# Fitting an antibody Fv to the helical face of an inhibitor I9 domain

A surface that mixes exposed leucines with glutamates and lysines poses two chemical demands at once. A binder must cover the nonpolar atoms while leaving each nearby charge either a partner or access to water. The site considered here is such a surface, formed mostly by helices of an inhibitor I9 domain-containing protein from Saccharomycetales. All structures and binding changes below are computed predictions, not laboratory measurements.

Target sequence: MAGKSFIVTLKESAPDAQVAQFKRSINELGGAITHEFSLIKGYTVKLPEELHINKLKEGFNPIIANVEEDKEVHTQN

Starting antibody Fv: VH: QITLKESGPTLVKPTQTLTLTCTFSGFSLVTNVLAISWIRQPPGKALEWLASINSEDNKDYNPSLKSRLTVTKDTSKNQVVLTMTNMDPVDTATYYCARELFNILEYWGQGTLVTVSS VL: DIQMTQSPSSLSTSVGDRVTITCRASQDVSNKLAWYQQKPGKAPKLLIYDAAILRSGVASRFSGSGSGTDFTFTISSLQPEDVATYFCQQNYSRPFTFGQGTKLEIK

Residues are numbered sequentially along each chain, not by an antibody scheme. Binder residues carry the label VH or VL, and all others belong to the target. Each candidate is built on and compared with the baseline, the best design so far.

## The acidic flanks and nearby nonpolar patches

The first candidate carries VH Tyr107→Asp in CDR-H3. The tyrosine hydrogen-bonds to target Glu49 and rests against His52. When it comes to this substitution, predicted binding gets much worse, and no reliable pose emerges. Aspartate probably fails to replace the ring's packing while bringing a negative charge toward Glu49.

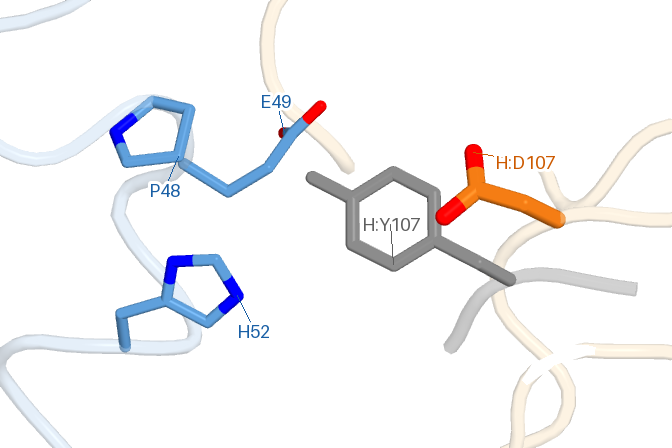
VH Tyr107→Asp near target Pro48, Glu49 and His52, with the old side chain gray, the new one orange and target residues blue. Each close-up shows one of several predicted models, with close polar atoms joined by dashes; some don't hold up in repeat predictions, and the text doesn't count them.

In CDR-H1, VH Ser28→Ile replaces a residue whose backbone hydrogen-bonds to that of target Glu28. Once it is made, the modelled interaction is about as strong as in the baseline, which stays unchanged. Isoleucine keeps the bond and adds packing against Glu28, a contact that seems to be worth little.

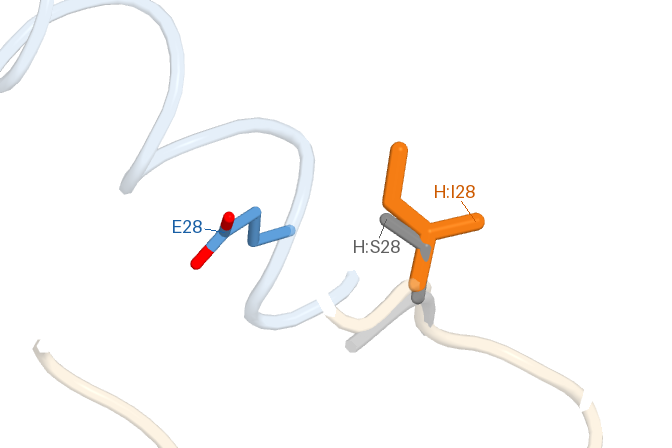
VH Ser28→Ile beside target Glu28.

VH Val33→Gln alters a side chain that lies against target Ser25 and Phe60. This form is predicted to perform far worse than the baseline. Its placement is uncertain, but a longer, polar side chain plausibly suits the phenylalanine ring less well than compact valine does.

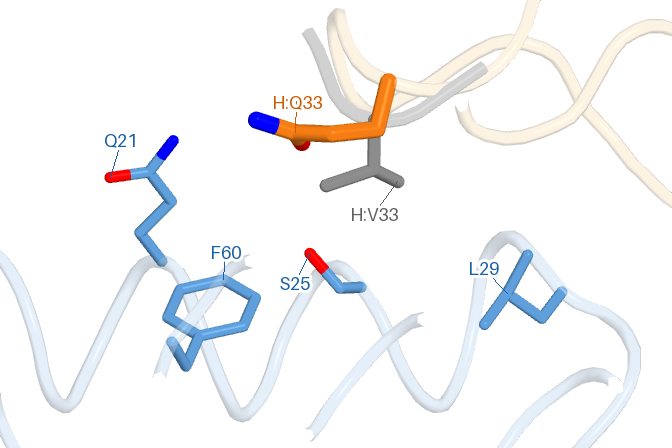
VH Val33→Gln with target Gln21, Ser25, Leu29 and Phe60.

VH Ser28→Pro returns to the backbone partner of target Glu28. With this substitution, the binder is expected to bind more strongly, and the candidate becomes the baseline. Proline, which has no amide hydrogen, trades the hydrogen bond for packing against Glu28. Elsewhere, VH Arg99 loses its bond to His52, and VH Glu106 approaches the like-charged Glu49. These contacts do not explain the gain, although proline may favor a useful loop shape.

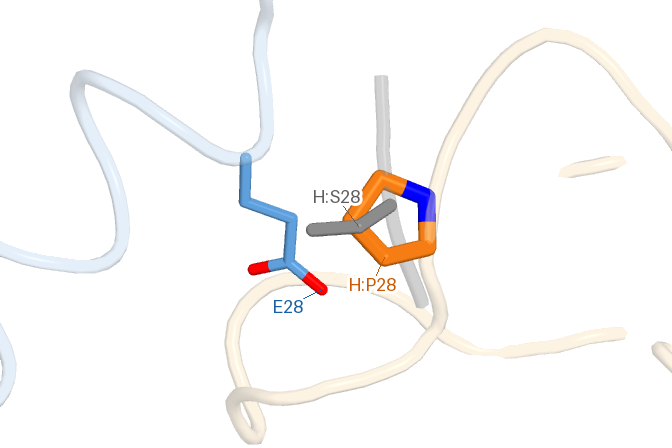
VH Ser28→Pro beside target Glu28.

The next candidate combines VH Leu101→Ile, VH Tyr107→Val and VL Arg55→Pro. The leucine sits among target Leu29, His52 and Lys55, while the tyrosine and arginine engage Glu49 through a hydrogen bond and a salt bridge. Under these substitutions, predicted affinity drops sharply, and the complex has no dependable geometry. Removing both partners of Glu49 may contribute, as may the altered branching at VH 101.

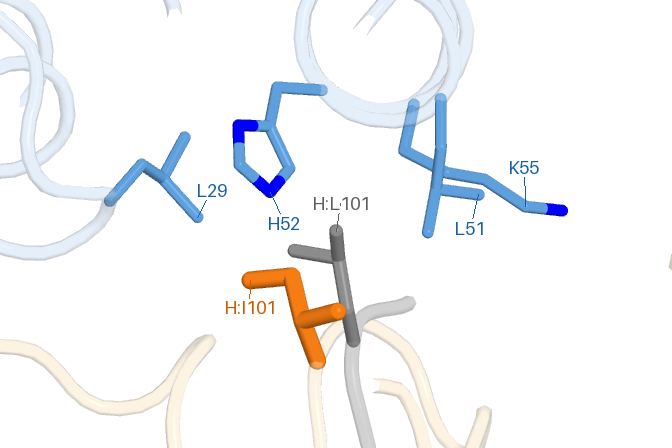
VH Leu101→Ile among target Leu29, Leu51, His52 and Lys55.

## CDR-H1 along the target helix

VH Asn32→Gly, VH Val33→Ala and VH Leu34→Glu change three consecutive residues. The asparagine grazes target Gln21, the valine meets Ser25 and Phe60, and the leucine covers Glu28 and Leu29. For this combination, computed binding gets much worse, and no clear pose results. Smaller side chains and a new carboxylate near Glu28 are plausible causes, but their effects cannot be separated.

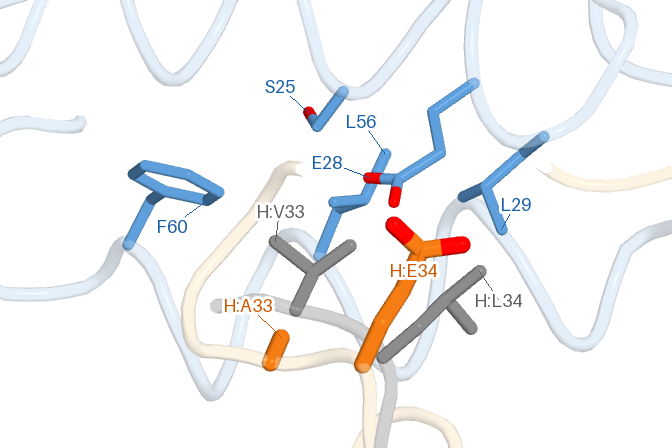
VH Val33→Ala and VH Leu34→Glu, laid onto the baseline pose near target Ser25, Glu28, Leu29 and Phe60.

An overlapping candidate carries VH Thr31→Arg, VH Asn32→Met and VH Val33→Asn. The threonine touches target Gln21, Arg24 and Glu28, hydrogen-bonding to the last through both backbone and side chain. The asparagine and valine have the contacts just described. Once these changes are made, the predicted interaction is severely undermined, leaving the new contacts unknown. A polar amide at VH 33 echoes the earlier glutamine, though any of the three could be responsible.

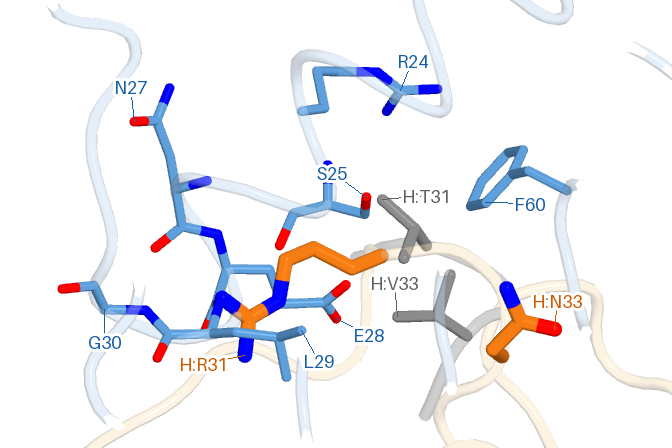
VH Thr31→Arg and VH Val33→Asn, laid onto the baseline pose near target Arg24, Ser25, Glu28 and Phe60.

VH Thr31→Val alone exchanges the hydroxyl that bonds to target Glu28 for a methyl group. In the prediction, this form performs worse than the baseline. Valine still lies against Arg24 and Glu28, but both hydrogen bonds disappear, and VH Glu106 loses contact with Leu51. In this version of the loop, nothing appears to repay the lost bonds.

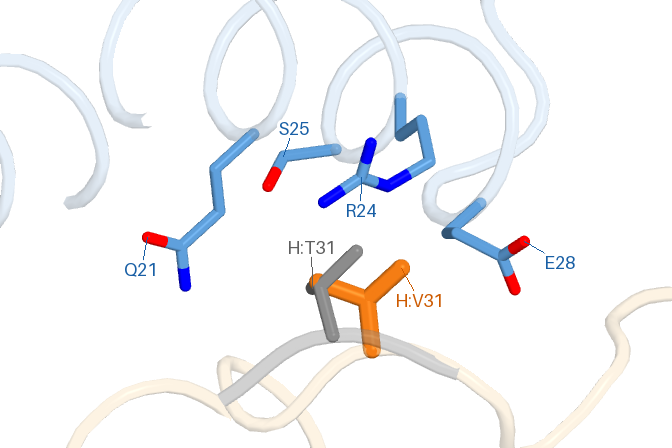
VH Thr31→Val with target Gln21, Arg24, Ser25 and Glu28.

The following candidate joins VH Thr31→Val with VH Pro28→Ser and VH Asn32→Ile. It replaces the threonine bonded to target Glu28, the proline resting on that residue and the asparagine that brushes Gln21. So altered, the binder is expected to bind far more strongly, and all three substitutions enter the baseline.

The serine backbone now hydrogen-bonds to Glu28, the isoleucine backbone bonds to Gln21, and the valine spans Arg24, Ser25 and Glu28. VH Phe102 gains contact with Glu58, while VH Val30 loses a backbone bond to Glu28, and VH Val33 and VH Leu34 shed some packing. Since the same valine is unfavorable alone, its neighbours probably let the loop settle differently. No single substitution can take the credit.

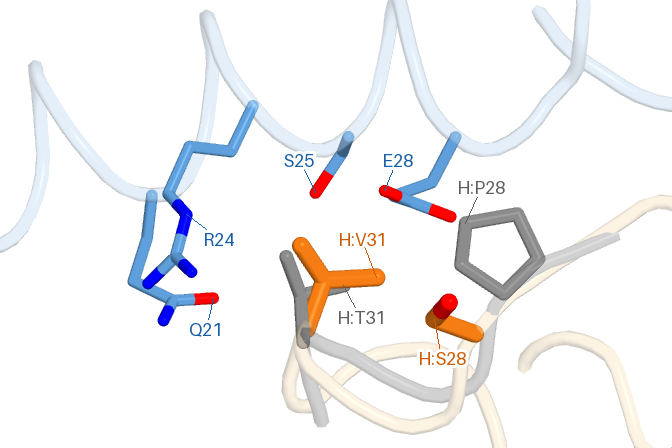
VH Thr31→Val and VH Pro28→Ser with target Gln21, Arg24, Ser25 and Glu28.

Next come VH Val30→Gly, VH Ile32→Gly and VL Lys32→Glu. The valine contacts target Arg24 and Glu28, the isoleucine bonds to Gln21, and the lysine forms a salt bridge with Glu58 while lying near Lys55. Under this set, modelled affinity falls steeply. Both glycines make backbone bonds to Glu28, but the new glutamate finds no stable partner, and VH Phe102 leaves Glu58. Greater loop flexibility and the lost salt bridge may outweigh the added bonds.

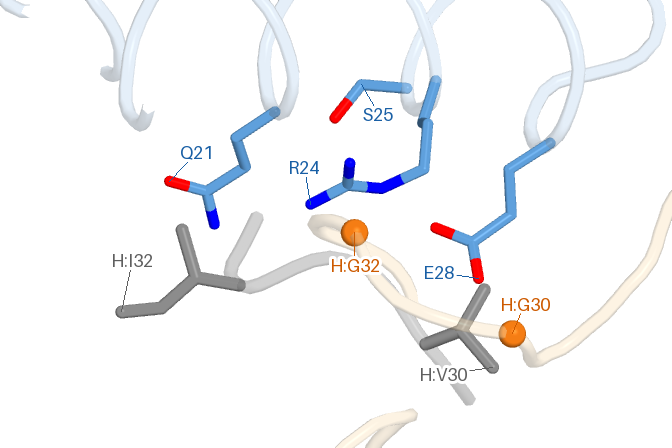
VH Val30→Gly and VH Ile32→Gly with target Gln21, Arg24, Ser25 and Glu28.

## CDR-H3 and its VL neighbours

VH Leu101→Ile now appears with VH Phe102→His and VL Arg55→Tyr. The leucine contacts target Leu29, His52 and Lys55, the phenylalanine lies over Lys55, Glu58 and Gly59, and the arginine pairs with Glu49. With these together, predicted binding gets much worse, and the binder cannot be placed reliably. A more polar ring, a reshaped aliphatic side chain and a missing charge could each contribute.

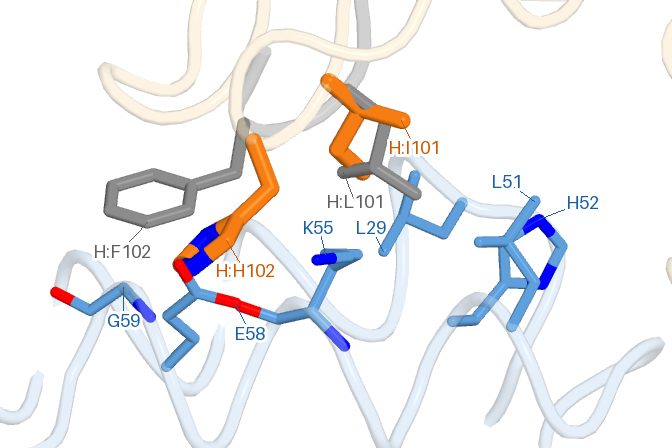
VH Leu101→Ile and VH Phe102→His, laid onto the baseline pose near target Leu29, His52, Lys55, Glu58 and Gly59.

Another candidate combines VH Leu101→Tyr, VL Lys32→Thr and VL Tyr49→Ser. Besides the same leucine, it replaces the salt-bridge partner of target Glu58 and a framework tyrosine that touches Leu51 and Lys55 and hydrogen-bonds to Asn54. Once these are made, the computed interaction is greatly weakened, with no trustworthy pose. Crowding at VH 101 and the loss of VL support are both possible reasons.

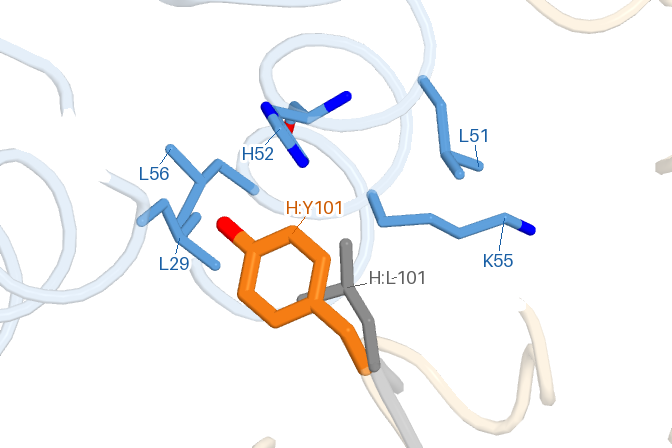
VH Leu101→Tyr, laid onto the baseline pose near target Leu29, Leu51, His52, Lys55 and Leu56.

VH Ser28→Asn, VH Leu101→Asp and VL Tyr49→Val alter a backbone partner of target Glu28 along with the same leucine and tyrosine. Against the target, this form is predicted to perform far worse than the baseline. Asparagine preserves the backbone bond, but aspartate retains only Leu29 and valine only Leu51. Among other shifts, CDR-H1 loses contacts with Gln21 and Phe60. Reduced packing and a charge against Leu29 are likely costs.

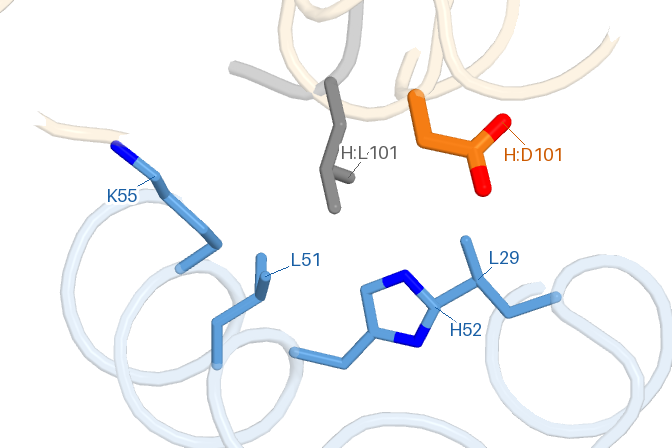
VH Leu101→Asp among target Leu29, Leu51, His52 and Lys55.

VH Leu101→Asn changes only the residue that sits among target Leu29, His52 and Lys55. If the binder carries this substitution, it is expected to bind much less strongly. No convincing pose remains to inspect. Because asparagine is branched like leucine but polar, the result suggests that this position depends on nonpolar packing.

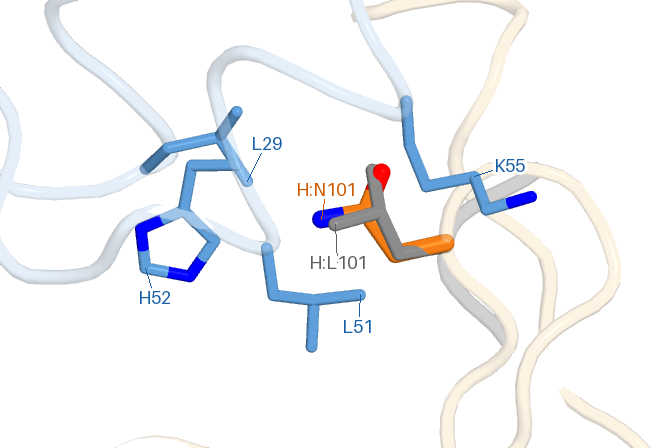
VH Leu101→Asn, laid onto the baseline pose near target Leu29, Leu51, His52 and Lys55.

VH Phe27→Tyr, VH Ile104→Glu and VH Glu106→Met arrive together. The phenylalanine only skims target Glu28, and the isoleucine contacts Leu51 and Lys55. The original glutamate, close to Glu49, touches Leu51 and hydrogen-bonds to His52. Under these changes, predicted affinity goes down sharply, and the arrangement is unresolved. Adding charge beside Leu51 or removing the partner of His52 could be responsible, as could the added hydroxyl.

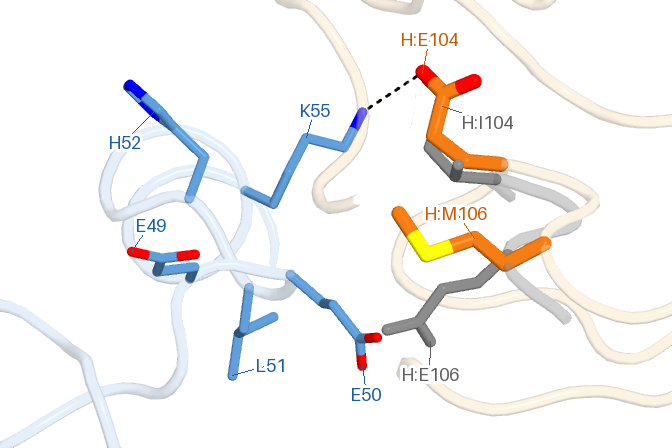
VH Glu106→Met and VH Ile104→Glu with target Glu49, Leu51, His52 and Lys55.

VH Glu106→Asn alone shortens and neutralizes the side chain that bonds to target His52 and lies near Glu49. Here, modelled binding gets much worse, and the contacts cannot be assigned with confidence. Glutamate's reach and its bond to His52 probably matter more than any repulsion from Glu49.

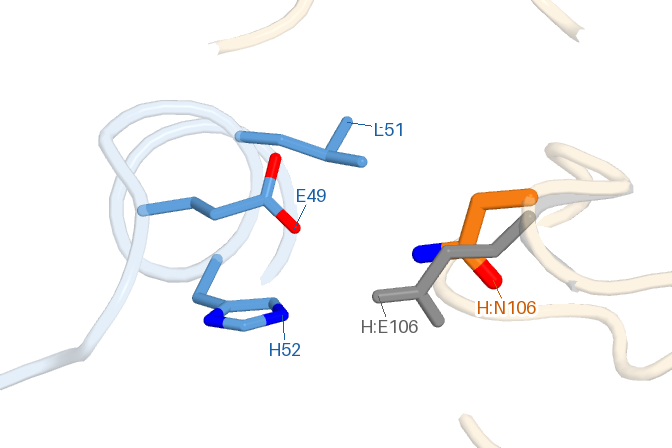
VH Glu106→Asn, laid onto the baseline pose near target Glu49, Leu51 and His52.

## The surroundings of target Glu28

VH Val31→Gln replaces the residue lying across target Arg24, Ser25 and Glu28. Once it is made, the predicted interaction is strongly undermined, with no well-defined pose. Every baseline has threonine or valine here, so a small β-branched side chain may fit the helix better than a long, flexible one.

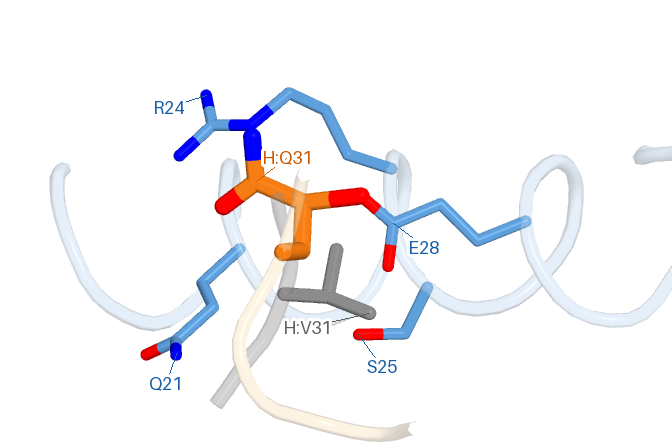
VH Val31→Gln with target Gln21, Arg24, Ser25 and Glu28.

VH Phe27→Asp changes a residue in only glancing contact with target Glu28. This form is computed to perform far worse than the baseline, and its position is uncertain. So slight a contact does not explain the loss. The ring may support CDR-H1 from within, or Glu28 may repel the aspartate.

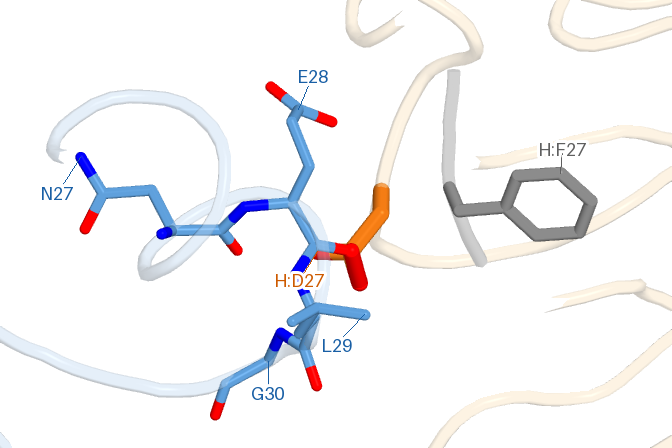
VH Phe27→Asp near target Asn27, Glu28, Leu29 and Gly30.

## The interface as a whole

The best design is the candidate that combines VH Pro28→Ser, VH Thr31→Val and VH Asn32→Ile. Because serine is restored at VH 28, it differs from the start only at VH 31 and VH 32. Its predicted binding is far better than that of the start, and its modelled interface is moderately confident.

Final sequence: VH: QITLKESGPTLVKPTQTLTLTCTFSGFSLVVIVLAISWIRQPPGKALEWLASINSEDNKDYNPSLKSRLTVTKDTSKNQVVLTMTNMDPVDTATYYCARELFNILEYWGQGTLVTVSS VL: DIQMTQSPSSLSTSVGDRVTITCRASQDVSNKLAWYQQKPGKAPKLLIYDAAILRSGVASRFSGSGSGTDFTFTISSLQPEDVATYFCQQNYSRPFTFGQGTKLEIK

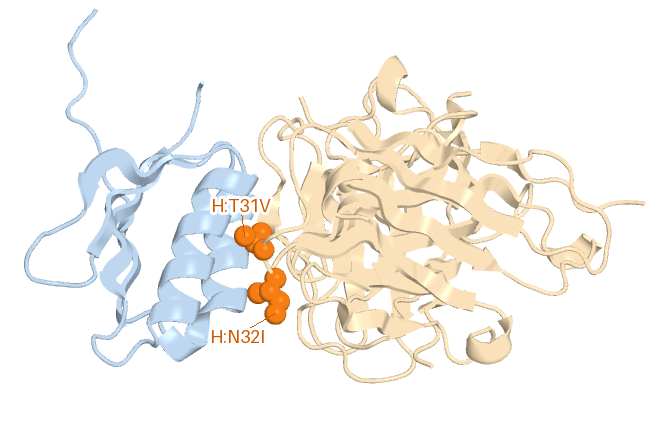
The final complex, with the target pale blue, the binder pale orange and the side chains that differ from the start as orange spheres.

Along the target helix from Gln21 to Leu29, the predictions favor a largely nonpolar CDR-H1 that makes its hydrogen bonds through the backbone. VH Val31 and VH Ile32 are favored as a pair alongside VH Ser28, a comparatively tolerant position. VH Val30 covers Arg24 and Glu28, VH Val33 meets Phe60, and VH Leu34 meets Leu29. VH Phe27 is worth keeping despite its marginal contact.

Around target Leu51, His52 and Lys55, the predictions favor leucine at VH 101 and a glutamate at VH 106 that reaches His52, with VH Tyr107 bonding to Glu49. VH Phe102, VH Ile104 and VL Tyr49 extend the packing, while VL Lys32, VL Asp50 and VL Arg55 pair with target Glu58, Lys55 and Glu49, respectively. The case for these six is less direct, since none is changed alone.

The predictions disfavor polar replacements at VH 33 and VH 101, long side chains at VH 31, aspartate at VH 27 or VH 107, and a short neutral amide at VH 106. Overall, they favor close nonpolar packing on the helices, bordered by polar partners for the target's charges.